A protein surface that mixes charged side chains with exposed loops sets a partner a difficult chemical problem: polar groups must be compensated for the water they lose, and nonpolar contact comes only in small patches. The UPF0235 protein JJ873_06270 from Maricaulis sp. presented such a site, with arginines and lysines interspersed among prolines and small loop residues.

Target sequence: MFETGSGQLDVRVRVTPKSAADSVEGLHVGADGKSALALRVRALPDKGKANKAVIALFADWARCAKRDIDVVRGATARIKTLRVSGSADQLTRIRQQLEALTHER

Starting minibinder, 92 residues: SKNRLYQIYGESMKGLEQIKKEGKSVKELDKFIEDATGAMAMTGYKLGIDLDAFYEVQEVFQSAYENAQTKDEKIEAFRNFLIEFRNFVKNQ

A model of the two together, with the target as the first chain:
């Protein structure tokens, strides 16, 4: 679901566009055993609109700035990689928030 | 009509062959794929296709593409996706 680098955290997300609400849905485990943070967004499947909505939703959930989030992989795919930049303390808190989802079903 | 999706398929297949012929980079291939799949998703959405089913086909492709070891394998993964996309459109 995520990888840590110096000053950054890469987060794998699975996005469902054109939903009734913007919401973080928890952990999705794919058939290949890989996990992703499941996100629903109201935005249309337009690349720019969908990615803006994904960044805004994750920023709100993780309590970080939108400008610190980039879509670095999967810009037009359901499975995307978000790169979150921040201080070590911020990234540790976000990583812990993501890890907490692995104990929910 | 579905004609627009078949046009995107045809243009994508032609563009893929040009990428292979000209020896373009993986970065150029990545950008081409992003543009093609974005057009498929948006056009398909406007035409009322089963968007979840489309994304399931794309997820299979995405896994194969990420696991590919060479540019030629990446090209073949996308070619296979284009064939599956055409079949998907036919069944909509």
């Amino acid at each position: 679901m995520f990888e840590t680098g110096s000053g950054q955290l890469d987060v794998r997300v699975r996005v469902t566009p054109k939903s009734a609400a913007d919401s973080v849905e928890g952990l999705h485990v794919g058939a290949d055993g890989k996990s992703a943070l499941a996100l629903r967004v109201r935005a249309l499947p337009d690349k720019g609109k969908a990615n803006k909505a994904v960044i805004a939703l994750f920023a709100d959930w993780a309590r970080c700035a939108k400008r610190d989030i980039d879509v670095v992989r999967g810009a037009t795919a359901r499975i995307k990689t978000l790169r979150v930049s921040g201080s070590a303390d911020q990234l540790t808190r976000i990583r812990q928030q993501l890890e907490a989802l692995t104990h929910e079903r | 009509s579905k004609n627009r999706l078949y046009q995107i398929y045809g243009e994508s297949m032609k563009g893929l062959e040009q990428i292979k012929k000209e020896g373009k980079s993986v970065k150029e291939l990545d950008k081409f794929i992003e543009d093609a799949t974005g057009a498929m998703a948006m056009t398909g959405y406007k035409l009322g296709i089963d968007l979840d089913a489309f994304y399931e086909v794309q997820e299979v492709f995405q896994s194969a593409y990420e696991n590919a070891q060479t540019k030629d394998e990446k090209i073949e993964a996308f070619r296979n996706f284009l064939i599956e996309f055409r079949n998907f459109v036919k069944n909509q």

The binder met this site with helices 2 and 3. Each trial made one or more swaps in the running best, initially the starting design. All structures and binding outcomes were computed predictions, not measurements.

## Trial 1: T37S

The T37S variant was predicted to bind about as well as the starting design. Binder T37, on helix 2, had hydrogen-bonded to target T76, which serine only grazed. Elsewhere, binder Q58 gained a hydrogen bond to the backbone of target R78, and binder E66 a salt bridge to target K34, perhaps offsetting the loss. Threonine was retained.

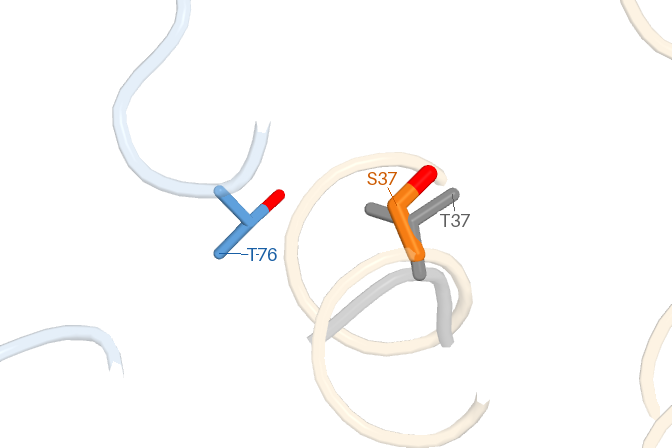
T37S beside target T76, with the old side chain in gray, the new one in orange and the target in blue. Each close-up shows one of several predicted models, with close polar atoms joined by dashes; the text follows the consensus of the predictions, so the two can differ.

## Trial 2: E34Q

In the modelled complex, E34Q bound about as favorably as the running best. Binder E34, on helix 2, had formed a salt bridge with target K47 and a backbone hydrogen bond with target T76. Glutamine hydrogen-bonded to the former and rested against the latter. Binder K31 also ceased to sit near the like charge of target K47, and binder D52 and E59 gained polar contacts with target R78. These changes may have balanced the lost ion pair. The swap was not kept.

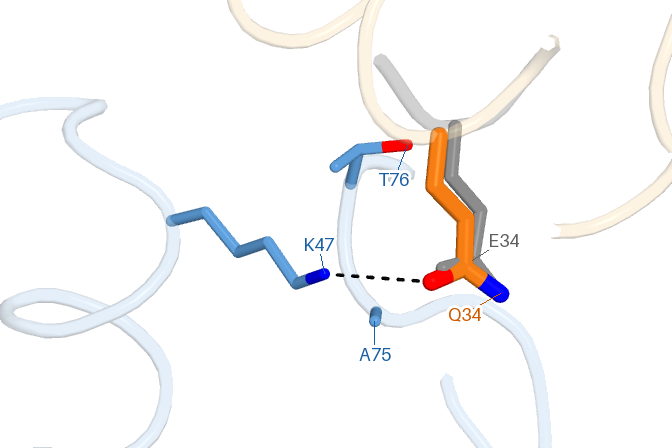
E34Q with target K47, A75 and T76.

## Trial 3: A41M

Here A41M kept predicted binding roughly steady. The helix 2 alanine had scarcely reached target P45. Methionine lay against that ring, but binder L51 lost its own contact there, suggesting an even exchange of nonpolar packing. The running best was unchanged.

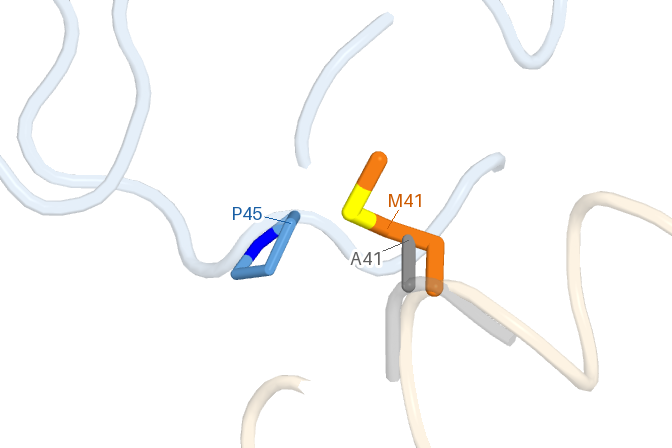
A41M with target P45.

## Trial 4: Q62Y/E66L

With Q62Y/E66L, predicted binding deteriorated. On helix 3, binder Q62 had hydrogen-bonded to the backbone of target I79, while binder E66 had only brushed target R12, K34 and R73. The variant could not be placed reliably, so its contacts were unknown. Losing the glutamine amide was a plausible cost, but neither swap was isolated. Both were dropped.

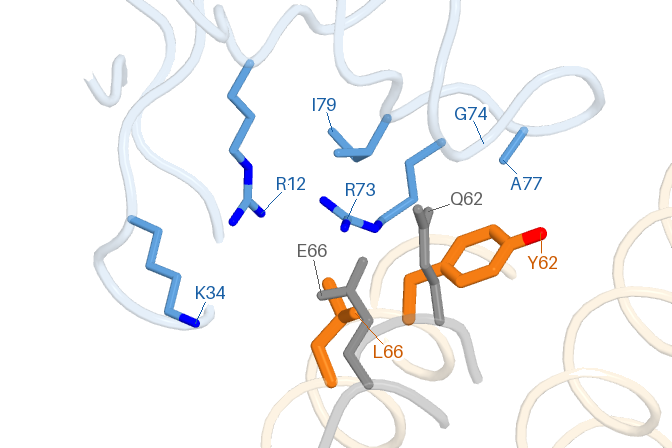
Q62Y/E66L with target R12, K34, R73, G74, A77 and I79.

## Trial 5: D52E

D52E probably improved binding, according to the prediction. Either acid at this helix 3 position formed a salt bridge with target R78, but glutamate's extra methylene may have let the helix settle more comfortably. Consistent with that, binder Q62 gained packing against target A77, binder S63 a hydrogen bond to target D32, and binder E66 a salt bridge to target K34. This variant became the running best.

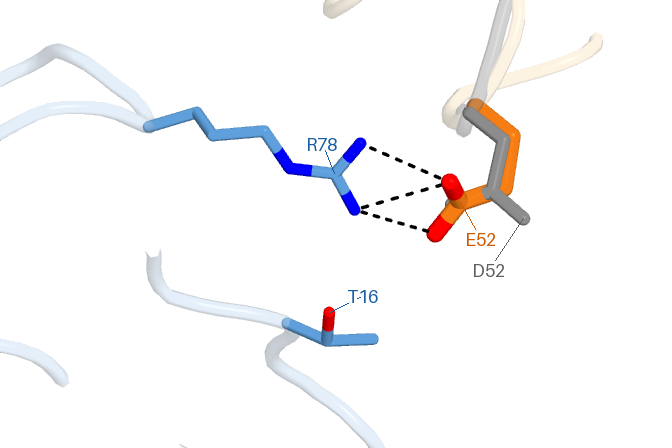
D52E with target T16 and R78.

## Trial 6: Q58W

The Q58W variant was predicted to bind far worse than the running best. Binder Q58, on helix 3, had hydrogen-bonded to the backbone of target T76 and lain against target A77. No dependable arrangement emerged with tryptophan, whose bulky, rigid indole presumably could not reproduce the amide's fit to the loop. Glutamine stayed.

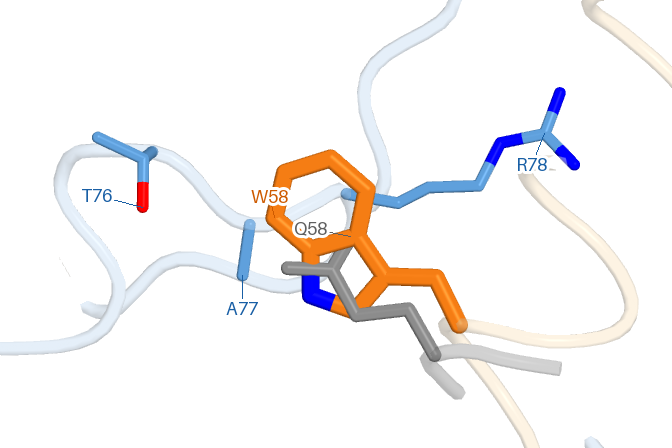
Q58W with target T76, A77 and R78.

## Trial 7: A41P

In the modelled complex, A41P bound far more favorably than the running best. Alanine had made no consistent target contact, whereas proline packed against target P45. Binder M42 gained contact with target L44, and binder Q58 a hydrogen bond to the backbone of target R78. Against this, binder E34 lost its backbone hydrogen bond to target T76, and binder E66 approached the like charge of target D32.

Methionine had also reached target P45 without benefit, so that contact alone seemed an insufficient explanation. Proline restricts the backbone and often bends helices, and may have adjusted how helix 2 met the target. A41P was carried forward with D52E.

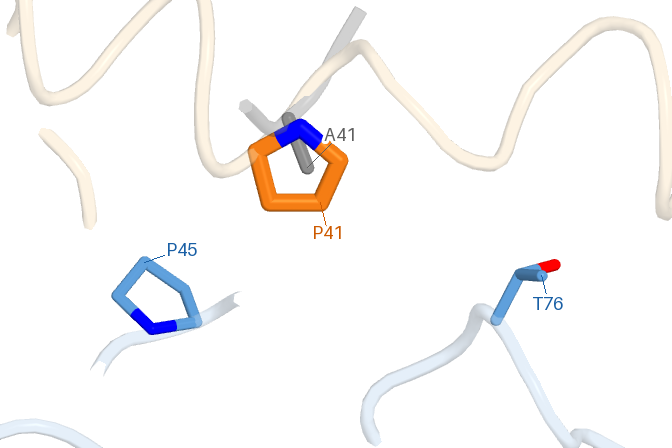
A41P with target P45 and T76.

## Trial 8: E34L

Here E34L lowered predicted binding. Leucine preserved packing against target T76 and added target A75, but gave up the salt bridge with target K47. Since glutamine had been tolerated earlier, a polar partner for that lysine appeared to matter more than a full negative charge. Glutamate was retained.

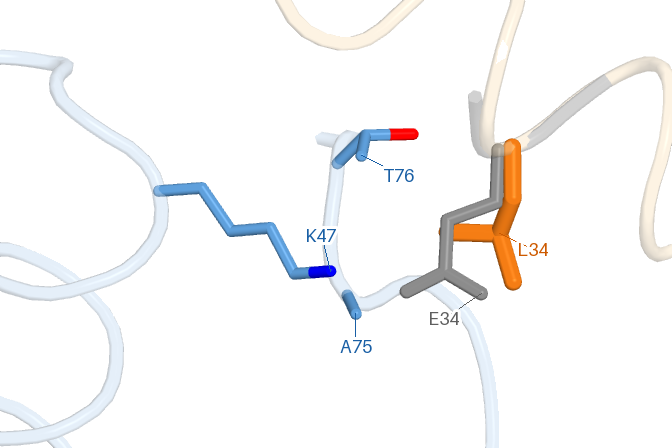
E34L with target K47, A75 and T76.

## Trial 9: Y45R

With Y45R, predicted binding deteriorated sharply. Binder Y45, on helix 2, had packed against target K18, L44 and P45; the arginine variant had no trustworthy placement. Exchanging a broad aromatic ring for a cation next to a lysine plausibly cost packing and introduced repulsion. The swap was discarded.

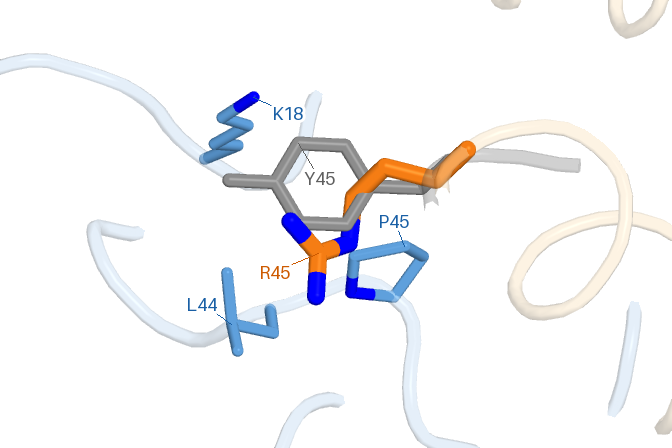
Y45R with target K18, L44 and P45.

## Trial 10: Y55H/Q62M

Y55H/Q62M was expected to impair binding severely. On helix 3, binder Y55 had rested on target P17 and R78, while binder Q62 had packed against target A77 and I79 and hydrogen-bonded to the latter's backbone. The new contacts were uncertain. Histidine offers a smaller ring, and methionine lacks an amide, so either swap or both could have been responsible. Neither was kept.

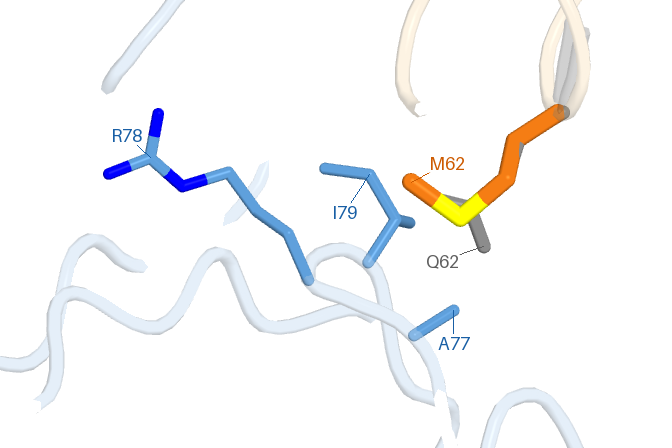
Q62M with target A77, R78 and I79, shown with the variant laid onto the earlier design's pose.

## Trial 11: S63H

The S63H variant was predicted to bind worse than the running best. Histidine preserved the helix 3 serine's hydrogen bond to target D32 and added packing against it, so the contacts did not explain the decline. Serine stayed.

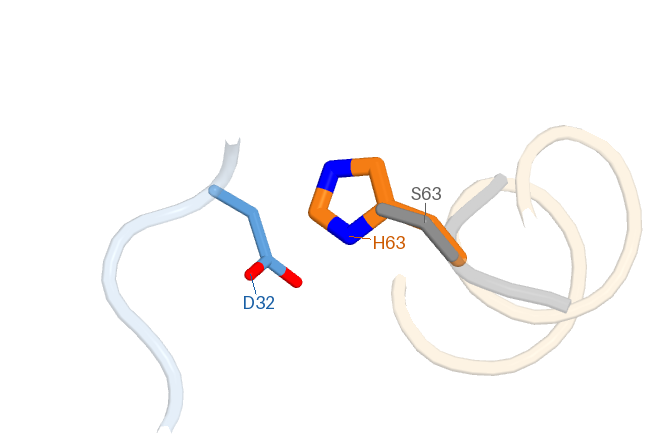
S63H with target D32.

## Trial 12: E52D

In the modelled complex, the reversion E52D bound less favorably than the running best. Binder E52 had by now formed salt bridges with target R14 and R78, whereas aspartate reached only R78. Together with trial 5, this suggested that reach mattered even at identical charge. Glutamate was retained.

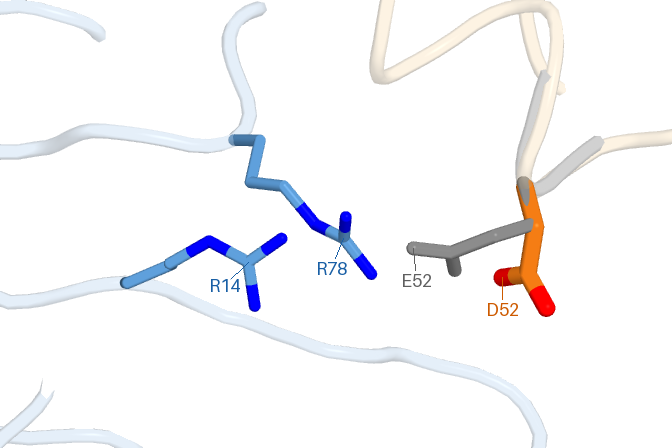
E52D with target R14 and R78.

## Trial 13: Q58F

Here Q58F greatly lowered predicted binding. Phenylalanine lay against target T76 and A77 but could not replace glutamine's hydrogen bonds to the backbone of target T76 and R78. Binder E59 also lost packing against target R78, although binder M42 gained contact with target D46. As with tryptophan, aromatic bulk seemed a poor substitute for an amide that satisfied exposed backbone groups. The swap was dropped.

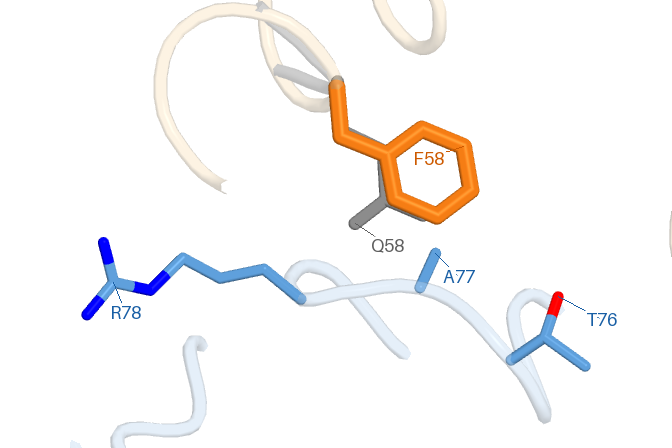
Q58F with target T76, A77 and R78.

## Trial 14: E66M

With E66M, predicted binding deteriorated. Binder E66, on helix 3, had formed salt bridges with target R12 and K34 despite lying near target D32. Methionine only skimmed target R12. The lost attraction apparently outweighed any relief from repulsion between the acids, and glutamate stayed.

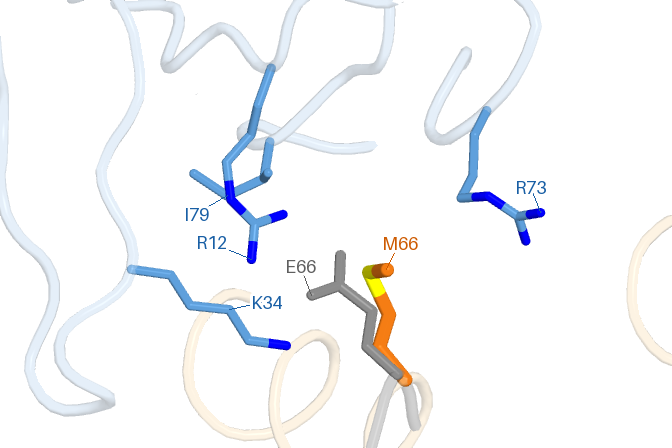
E66M with target R12, K34, R73 and I79.

## Trial 15: G44I/E59V

G44I/E59V probably improved binding, as modelled. Binder position 44, on helix 2, made no persistent target contact as either glycine or isoleucine. On helix 3, binder V59 kept glutamate's packing against target R78 but lost its salt bridge with target R14, while binder E34 gained contact with target A75.

These contacts did not readily explain the gain. Replacing glycine may have steadied helix 2, or valine may have suited the arginine's aliphatic stem, but neither swap was tested alone. Both entered the running best.

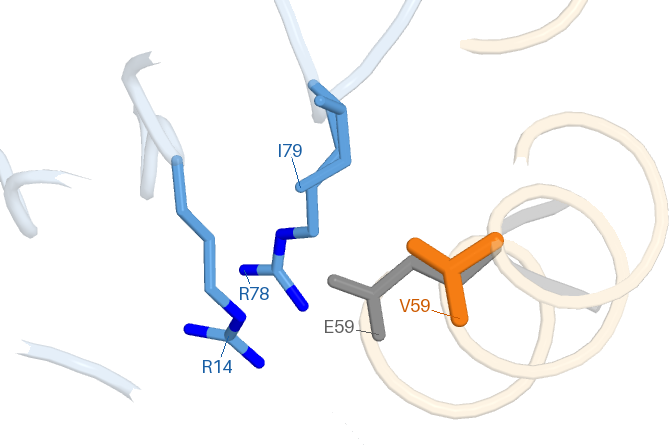
E59V with target R14, R78 and I79.

## Trial 16: L51A/E52G

The L51A/E52G variant was predicted to bind far worse than the running best. On helix 3, binder L51 had packed against target P45, and binder E52 had paired with target R78. The variant's position on the target was unresolved. Truncation probably removed these interactions, and glycine may also have loosened the helix, though the effects could not be separated. Neither swap was kept.

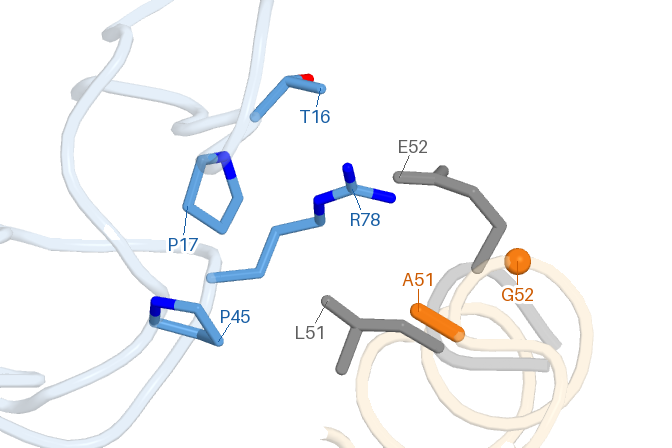
L51A/E52G with target T16, P17, P45 and R78, shown with the variant laid onto the earlier design's pose.

## The resulting design

The overall best carried A41P/G44I/D52E/E59V. It was predicted to bind far better than the starting design, with a confidently modelled interface.

Final sequence: SKNRLYQIYGESMKGLEQIKKEGKSVKELDKFIEDATGAMPMTIYKLGIDLEAFYEVQVVFQSAYENAQTKDEKIEAFRNFLIEFRNFVKNQ

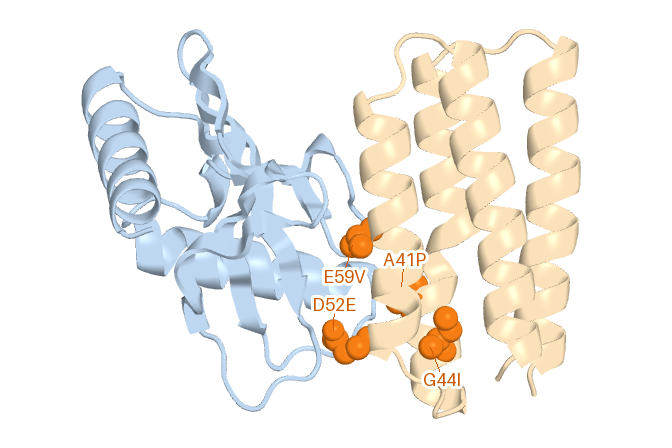
The whole final complex, with the target in pale blue, the binder in pale orange and side chains that differ from the start as orange spheres.

## What the predictions favored

Around the target's prolines, the predictions favored rings and nonpolar side chains. Binder Y45, M42 and L51 gathered at target P45, while binder Y55 covered target P17 and R78. Proline at binder position 41 gave the largest predicted gain, possibly through backbone shape. Binder I44 and V59 were supported only as a pair.

Along the target backbone from T76 to I79, glutamine was favored at binder position 58 and, less certainly, 62. The target's basic residues were best served by long polar partners: binder E52 for target R78, binder E66 for target R12 and K34, and glutamate or glutamine at binder position 34 for target K47. The small hydroxyl side chain of binder S63 suited target D32.

In the binder, the predictions argued against aromatics at 58, arginine at 45, histidine at 63, a shorter acid at 52, and nonpolar replacements at 34 or 66. They also disfavored trimming 51 and 52 together or replacing 55 and 62 together. Added packing did not, by itself, make for better predicted binding, least of all where it displaced hydrogen bonds to the target's backbone.